# Mutating a minibinder against a diamine N-acetyltransferase

A surface that mixes carboxylates with proline-rich loops and exposed aromatic rings poses a chemical problem: a binder must cover the nonpolar patches while compensating the charged groups for any water it displaces. The target here, a diamine N-acetyltransferase from Cytophagales, presented such a surface to a 73-residue helical minibinder.

Target sequence: MSLLLHGTDIALRPATRQDRHPIFEWLAHSDLTPLMLGPPTFPENPAPTWVEFVHDYAASYFDDTAPLQGRCFVIERNGEAIGQINYNAIDPERRATELDIWLAHSRHAGKGYGPDAIQTLCTYLAETFGCRDVYLAPSRRNAGAVRAYAKAGFAETPEAPPWFVPDYPDTVVMVKRLLP

Starting binder sequence: DEEFRQSQKNRAVVKIFRRLRFSNKNGIVDEEFLEEAEEFLDEAKSGKLKISDEFYEELKKLYEKQKAKYEAL

Predicted complex (target, then binder):
Amino acid sequence: MSLLLHGTDIALRPATRQDRHPIFEWLAHSDLTPLMLGPPTFPENPAPTWVEFVHDYAASYFDDTAPLQGRCFVIERNGEAIGQINYNAIDPERRATELDIWLAHSRHAGKGYGPDAIQTLCTYLAETFGCRDVYLAPSRRNAGAVRAYAKAGFAETPEAPPWFVPDYPDTVVMVKRLLP
Amino acid sequence: DEEFRQSQKNRAVVKIFRRLRFSNKNGIVDEEFLEEAEEFLDEAKSGKLKISDEFYEELKKLYEKQKAKYEAL
């Protein structure tokens, strides 16, 4: 039985295997892809291929077989899939993870759906797994993402767990503390 | 703990794969990438790293192209 996670204006539905291709297409072949790769980094950070994606997002992200190793959710609004959000493997000692989020199309951006989805997932991580910290590292040149994450309660940090490796040379590492 | 470490290793190999693809496309050579890629290829061959045959063959192709460019310097 699928369990919806309810936000304010969106819901998170656990992703299934039928969602793998749409989620990949939103990442690699949407009007948001150049922005997510970090403007203006179009030659430095090529769009992911399907082979890279399926290796990065193992089959267990799309079922309930390994919840501590990461899970994808579809962001839904009024029954429409508008994007995806995931957490990755949860560090058992630090009780920390990272998240990734992308919308299906730019028409969904700027409406508070990203921050709504982030808060919803973070509440789930804290309540279900006792997760204390969530990390992400947007490109510093993506000022819109940095501002959106700040609104969602992320703050810049000079320190990250040893396993956290940013995707870009110009990243800002940000953390959201979920538990006092 | 072992599952967490394996997950982190799998994410690391994807990052090396993507860096090699970027470097090959742009004619850049980085000796550090070559060493890391070689280590992952060895681990995959020995079974210490679980990746698909398709991913392994693609990683190997990217590595060999970079290595050939490095040796030509």

All structures were predicted, and every effect was computed from them rather than measured. Each variant was made from and compared with the current lead, the best design up to that point.

## F22Y

Within the binder, F22Y left predicted affinity about the same, and the starting design remained the current lead. On helix 1, F22 had rested against the target loop at P43, E44 and P46. Tyrosine kept only P43, and the binder's R11 and R18 lost salt bridges to target E98 and E52, respectively. The contacts did not explain why these losses cost so little.

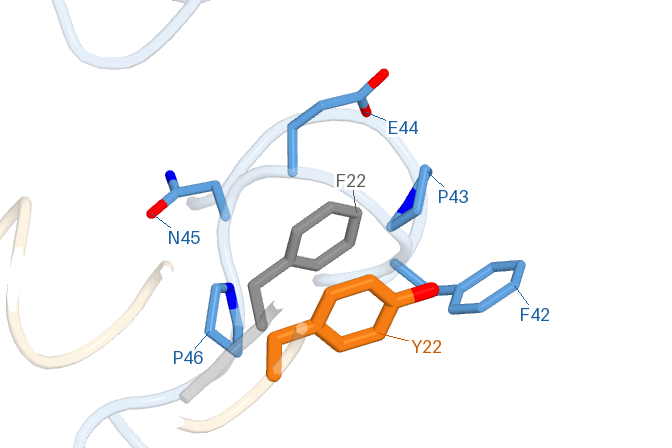
F22Y beside target residues F42 to P46, with the old side chain gray, the new one orange and the target's residues blue. In every panel, a dashed line is a polar contact in that particular model; only those that persist from model to model count as bonds in the text.

## Q8I

With Q8I, the complex was predicted to be more stable, and this variant became the current lead. Both side chains lay against target W163 from helix 1. A hydrocarbon may have suited the indole ring better than an amide did, although the unchanged partner left the cause uncertain.

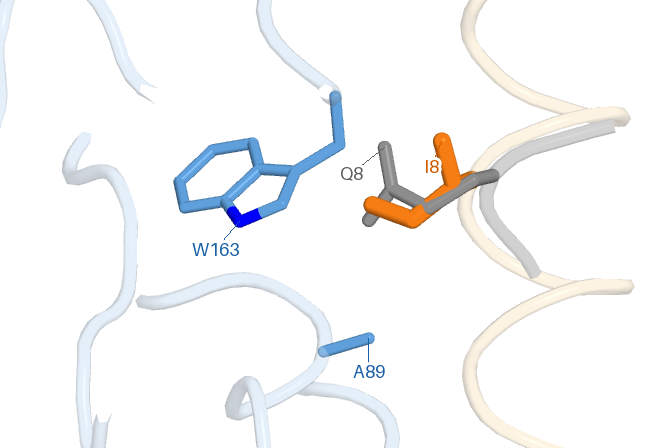
Q8I with target A89 and W163.

## D1L/I51Q

In the modelled complex, D1L/I51Q bound less favorably than the current lead and was dropped. Both loop positions were peripheral: residue 1 grazed target P92 before and after, and Q51 brushed target H55 where I51 had lacked a steady partner. Elsewhere, binder R11 lost hydrogen bonds to the target's D56 backbone and N88, and a salt bridge to D100. The harm may thus have been indirect, and neither mutation could be singled out.

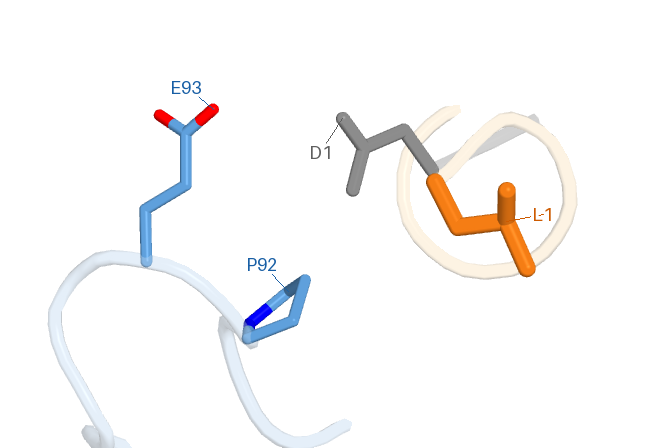
D1L with target P92 and E93.

## K15L

K15L decreased predicted affinity and was not kept. From helix 1, K15 had lain against target V165, donated a hydrogen bond to its backbone and paired with D167. Leucine only skimmed that loop, and binder R11 lost its hydrogen bond to the target's D56 backbone. The site apparently needed the ammonium group, which can serve a carbonyl and a carboxylate at once.

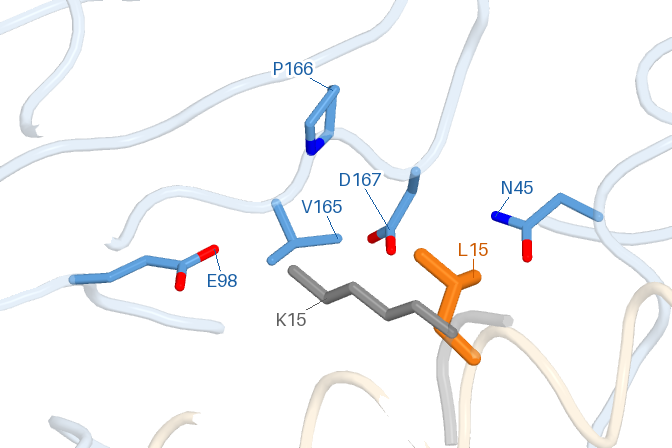
K15L with target V165, P166 and D167.

## I8S/R11K

Once the binder acquired I8S/R11K, the computed complex was more stable, and both helix 1 mutations were carried forward. Serine gave up most of the contact with target W163. K11 preserved arginine's salt bridge and backbone hydrogen bond to target D56 and nestled against D56 and N88, but lacked the D100 salt bridge and N88 hydrogen bond. Among other shifts, binder R18 gained a hydrogen bond to target N45. Lysine may have fitted this polar site better, but the two mutations were not tested separately.

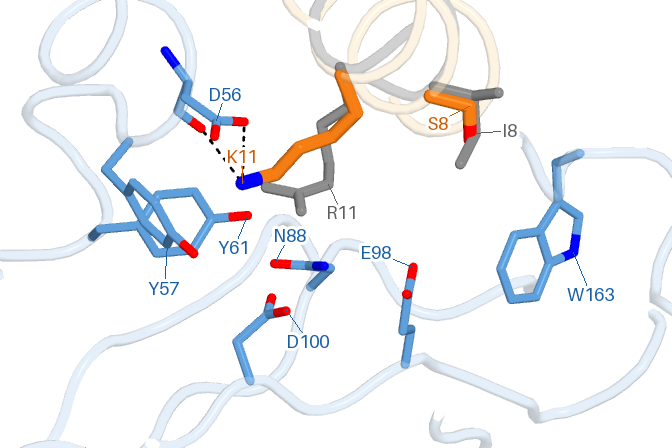
I8S/R11K with target D56, Y61, N88, D100 and W163.

## F17K

The F17K variant bound more favorably in the model and became the current lead. On helix 1, F17 had placed an aromatic ring against the target's acidic E52. Lysine kept the contact and added a salt bridge, the likely source of the gain: its methylenes could still pack while its tip complemented the charge. Other changes included a new hydrogen bond from binder K11 to target Y61 and the loss of one from binder S52 to target H55.

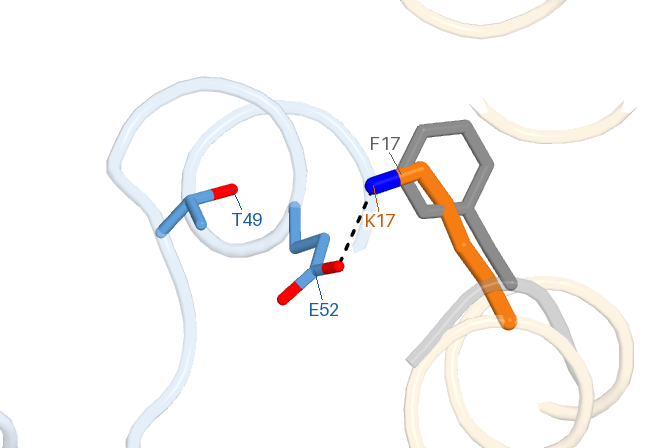
F17K with target T49 and E52.

## E3A

E3A did not appreciably alter predicted affinity, so the current lead stood. Glutamate and alanine alike made only glancing contact with target Q69 from helix 1, suggesting that there was little to lose here.

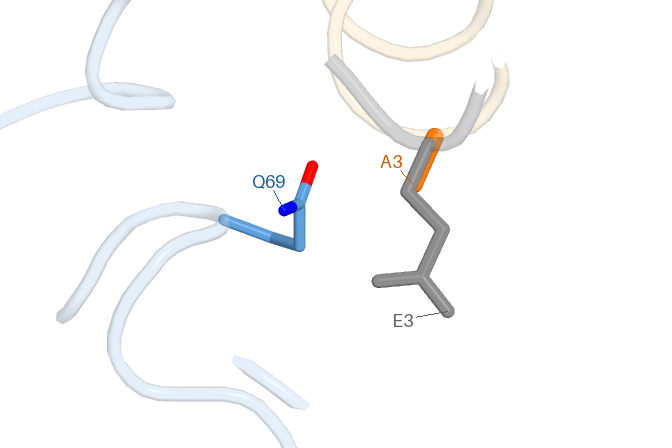
E3A with target Q69.

## F55V

With F55V, the complex was expected to be far less stable, and F55 was retained. From helix 3, its ring had spanned V51, E52 and H55 on a target helix. Valine reached only H55, and binder K15 lost its salt bridge to target D167. Hydrophobicity without reach seemed insufficient, and valine's lower helix propensity may have added to the cost.

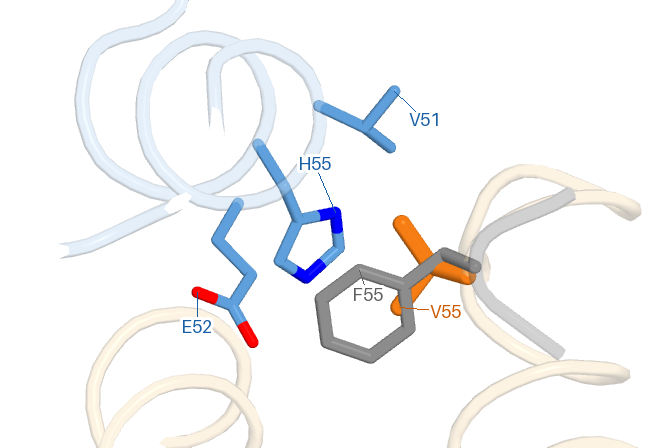
F55V with target V51, E52 and H55.

## I51L

In the modelled complex, I51L bound more favorably than the current lead and replaced it. This loop residue actually loosened its contact with target H55, while binder N10 gained a hydrogen bond to that histidine. Leucine's own contacts did not explain the gain, but moving the side-chain branch may have let neighboring groups settle better.

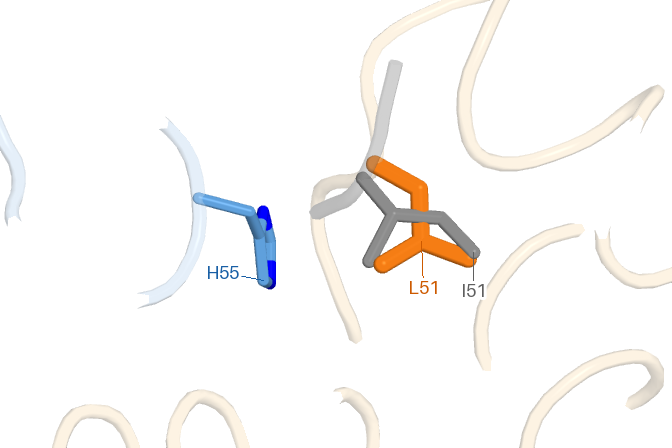
I51L with target H55.

## E58D

E58D lowered computed affinity and was discarded. On helix 3, E58 had only brushed target V51, and the shorter aspartate found no consistent partner. Binder R19 also lost contact with target E44. So marginal a position offered little direct explanation, although aspartate generally supports a helix less well than glutamate.

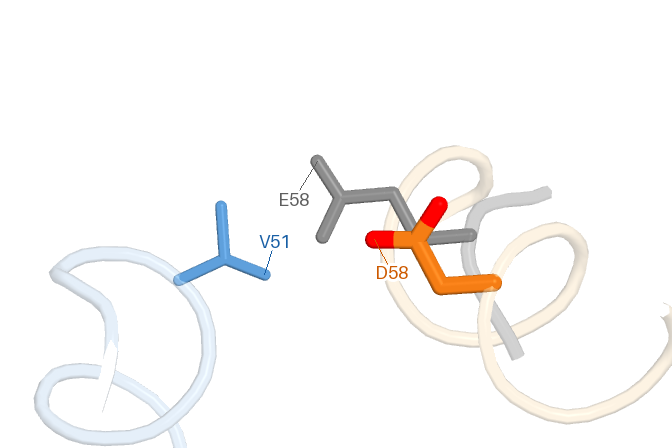
E58D with target V51.

## K11Y/F22L

The K11Y/F22L complex was predicted to be much less stable, and neither mutation was kept. K11 had formed a salt bridge with target D56 and hydrogen bonds with its backbone, Y61 and N88. Tyrosine abandoned this network for packing against target V165 and a hydrogen bond to D167. L22 kept target E44 and P46 but lost P43. Losing the lysine network was a plausible cause, though a contribution from F22L could not be excluded.

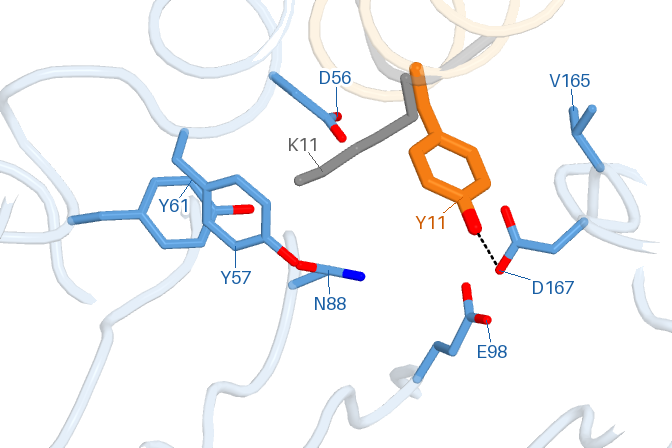
K11Y with target D56, Y61, N88, V165 and D167.

## F22Y in a different background

Made from the current lead, F22Y was modelled to bind about as favorably and was not adopted. This time tyrosine preserved the packing against target P43, E44 and P46. Aromatic faces pair well with proline rings, and the hydroxyl seemed to add nothing.

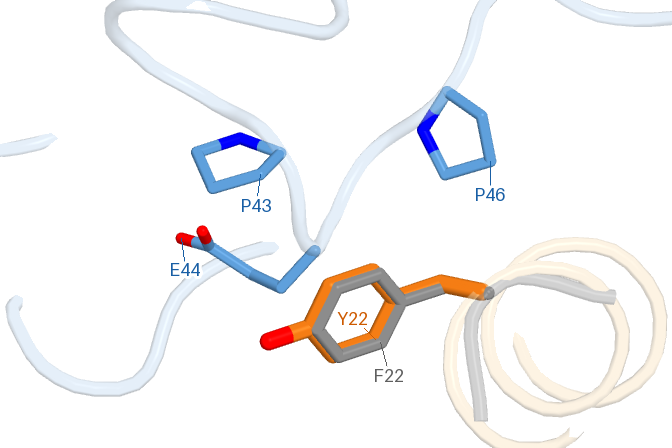
F22Y with target P43, E44 and P46.

## N10G/E58Y

N10G/E58Y sharply decreased predicted affinity and was rejected. The variant could not be placed reliably on the target, so its contacts were unknown. Glycine removed the side chain that had hydrogen-bonded to target H55 and may have loosened helix 1, while tyrosine added bulk near target V51. Either or both could have been responsible.

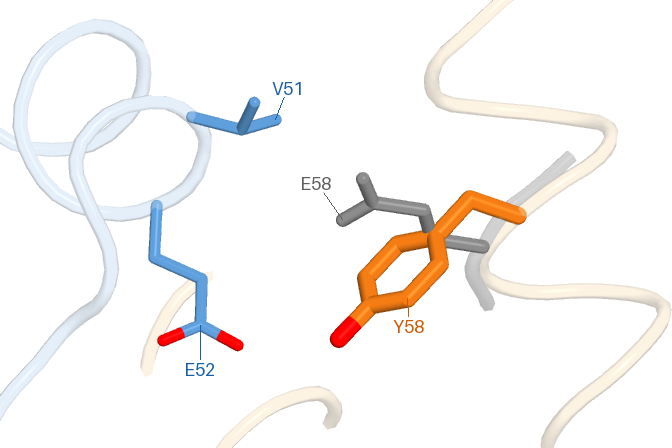
E58Y with target V51 and E52, the variant overlaid on the earlier design's pose.

## F4K/F22N

With F4K/F22N, the computed complex was far less stable, and both phenylalanines stayed. F4 had covered target A89, I90, D91, P92 and W163. Lysine hydrogen-bonded to the A89 backbone but lost I90 and P92. At the other end of helix 1, N22 hydrogen-bonded to the target's P43 backbone and packed only against P46. Binder S7 and N10 also lost hydrogen bonds. New polar contacts apparently failed to repay the lost packing, though each mutation's share was unresolved.

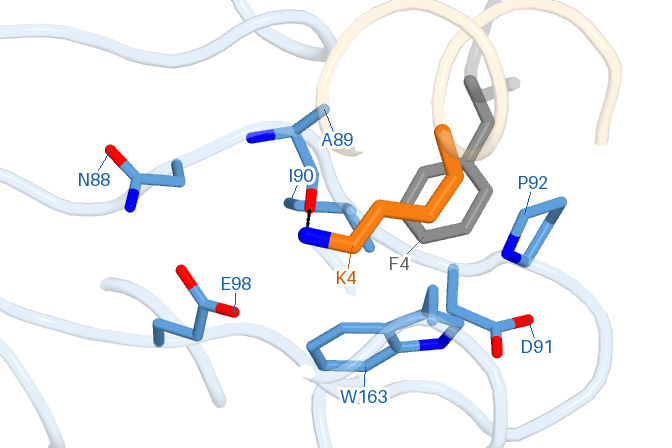
F4K with target A89, I90, D91, P92 and W163.

## R21W

The R21W variant bound much less favorably in the model and was set aside. On helix 1, R21 had paired with target E52 and hydrogen-bonded to the A47 backbone. The binder now took a different pose, with W21 against target D91 and W163. Arginine may have helped fix the original orientation, in a way that a neutral indole could not.

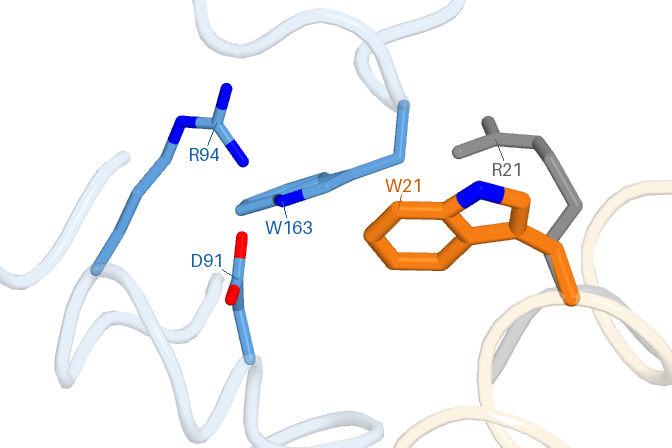
R21W with target D91, R94 and W163, the old binder overlaid on the new pose.

## S7N

S7N left expected affinity essentially unchanged and was not carried forward. Both residues hydrogen-bonded to target Q69 from helix 1, so either small polar group seemed adequate. An added contact between binder E3 and target Q69 brought no evident benefit.

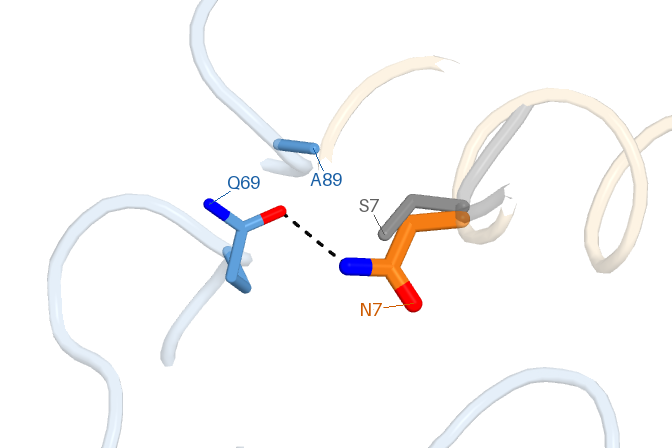
S7N with target Q69 and A89.

## The final design: Q8S/R11K/F17K/I51L

The best design overall was the lead established by I51L. It was predicted to bind far better than the start, with a confidently modelled interface.

Final binder sequence: DEEFRQSSKNKAVVKIKRRLRFSNKNGIVDEEFLEEAEEFLDEAKSGKLKLSDEFYEELKKLYEKQKAKYEAL

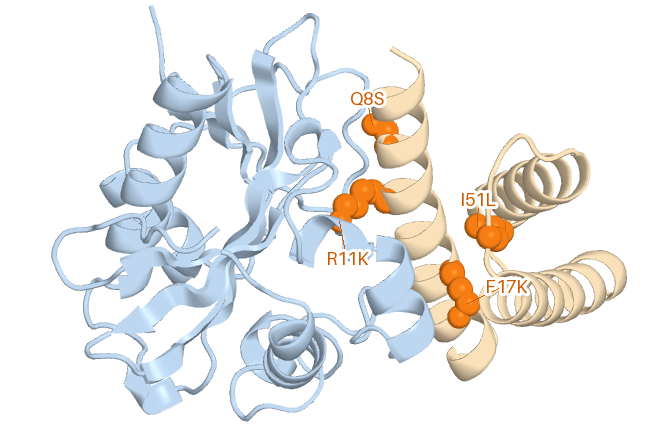
The final complex, with the target pale blue, the binder pale orange and side chains that differ from the start as orange spheres.

## What this target wants from a binder

The predictions favored a helix presenting positive side chains to the target's carboxylates: binder K11 to D56, K15 to D167, and K17 and R21 to E52. Binder K11, K15, R18, R19 and R21 also hydrogen-bonded to the target backbone. Smaller polar residues suited binder positions 7 and 10, facing target Q69 and H55.

Around this polar center, the models favored aromatic rings: binder F4 against target A89 to P92 and W163, F55 across target V51, E52 and H55, and phenylalanine or tyrosine at binder position 22 against the target's P43 to P46 loop. Only at F55 was removal of the ring tested alone. At the binder's periphery, leucine was preferred to isoleucine at 51, and glutamate to aspartate at 58.

The predictions argued against hydrophobic replacements for binder K15 or R21 and against shrinking F55. On the weaker evidence of paired mutations, they also discouraged glycine at 10, tyrosine at 11 and polar replacements for the rings at 4 and 22.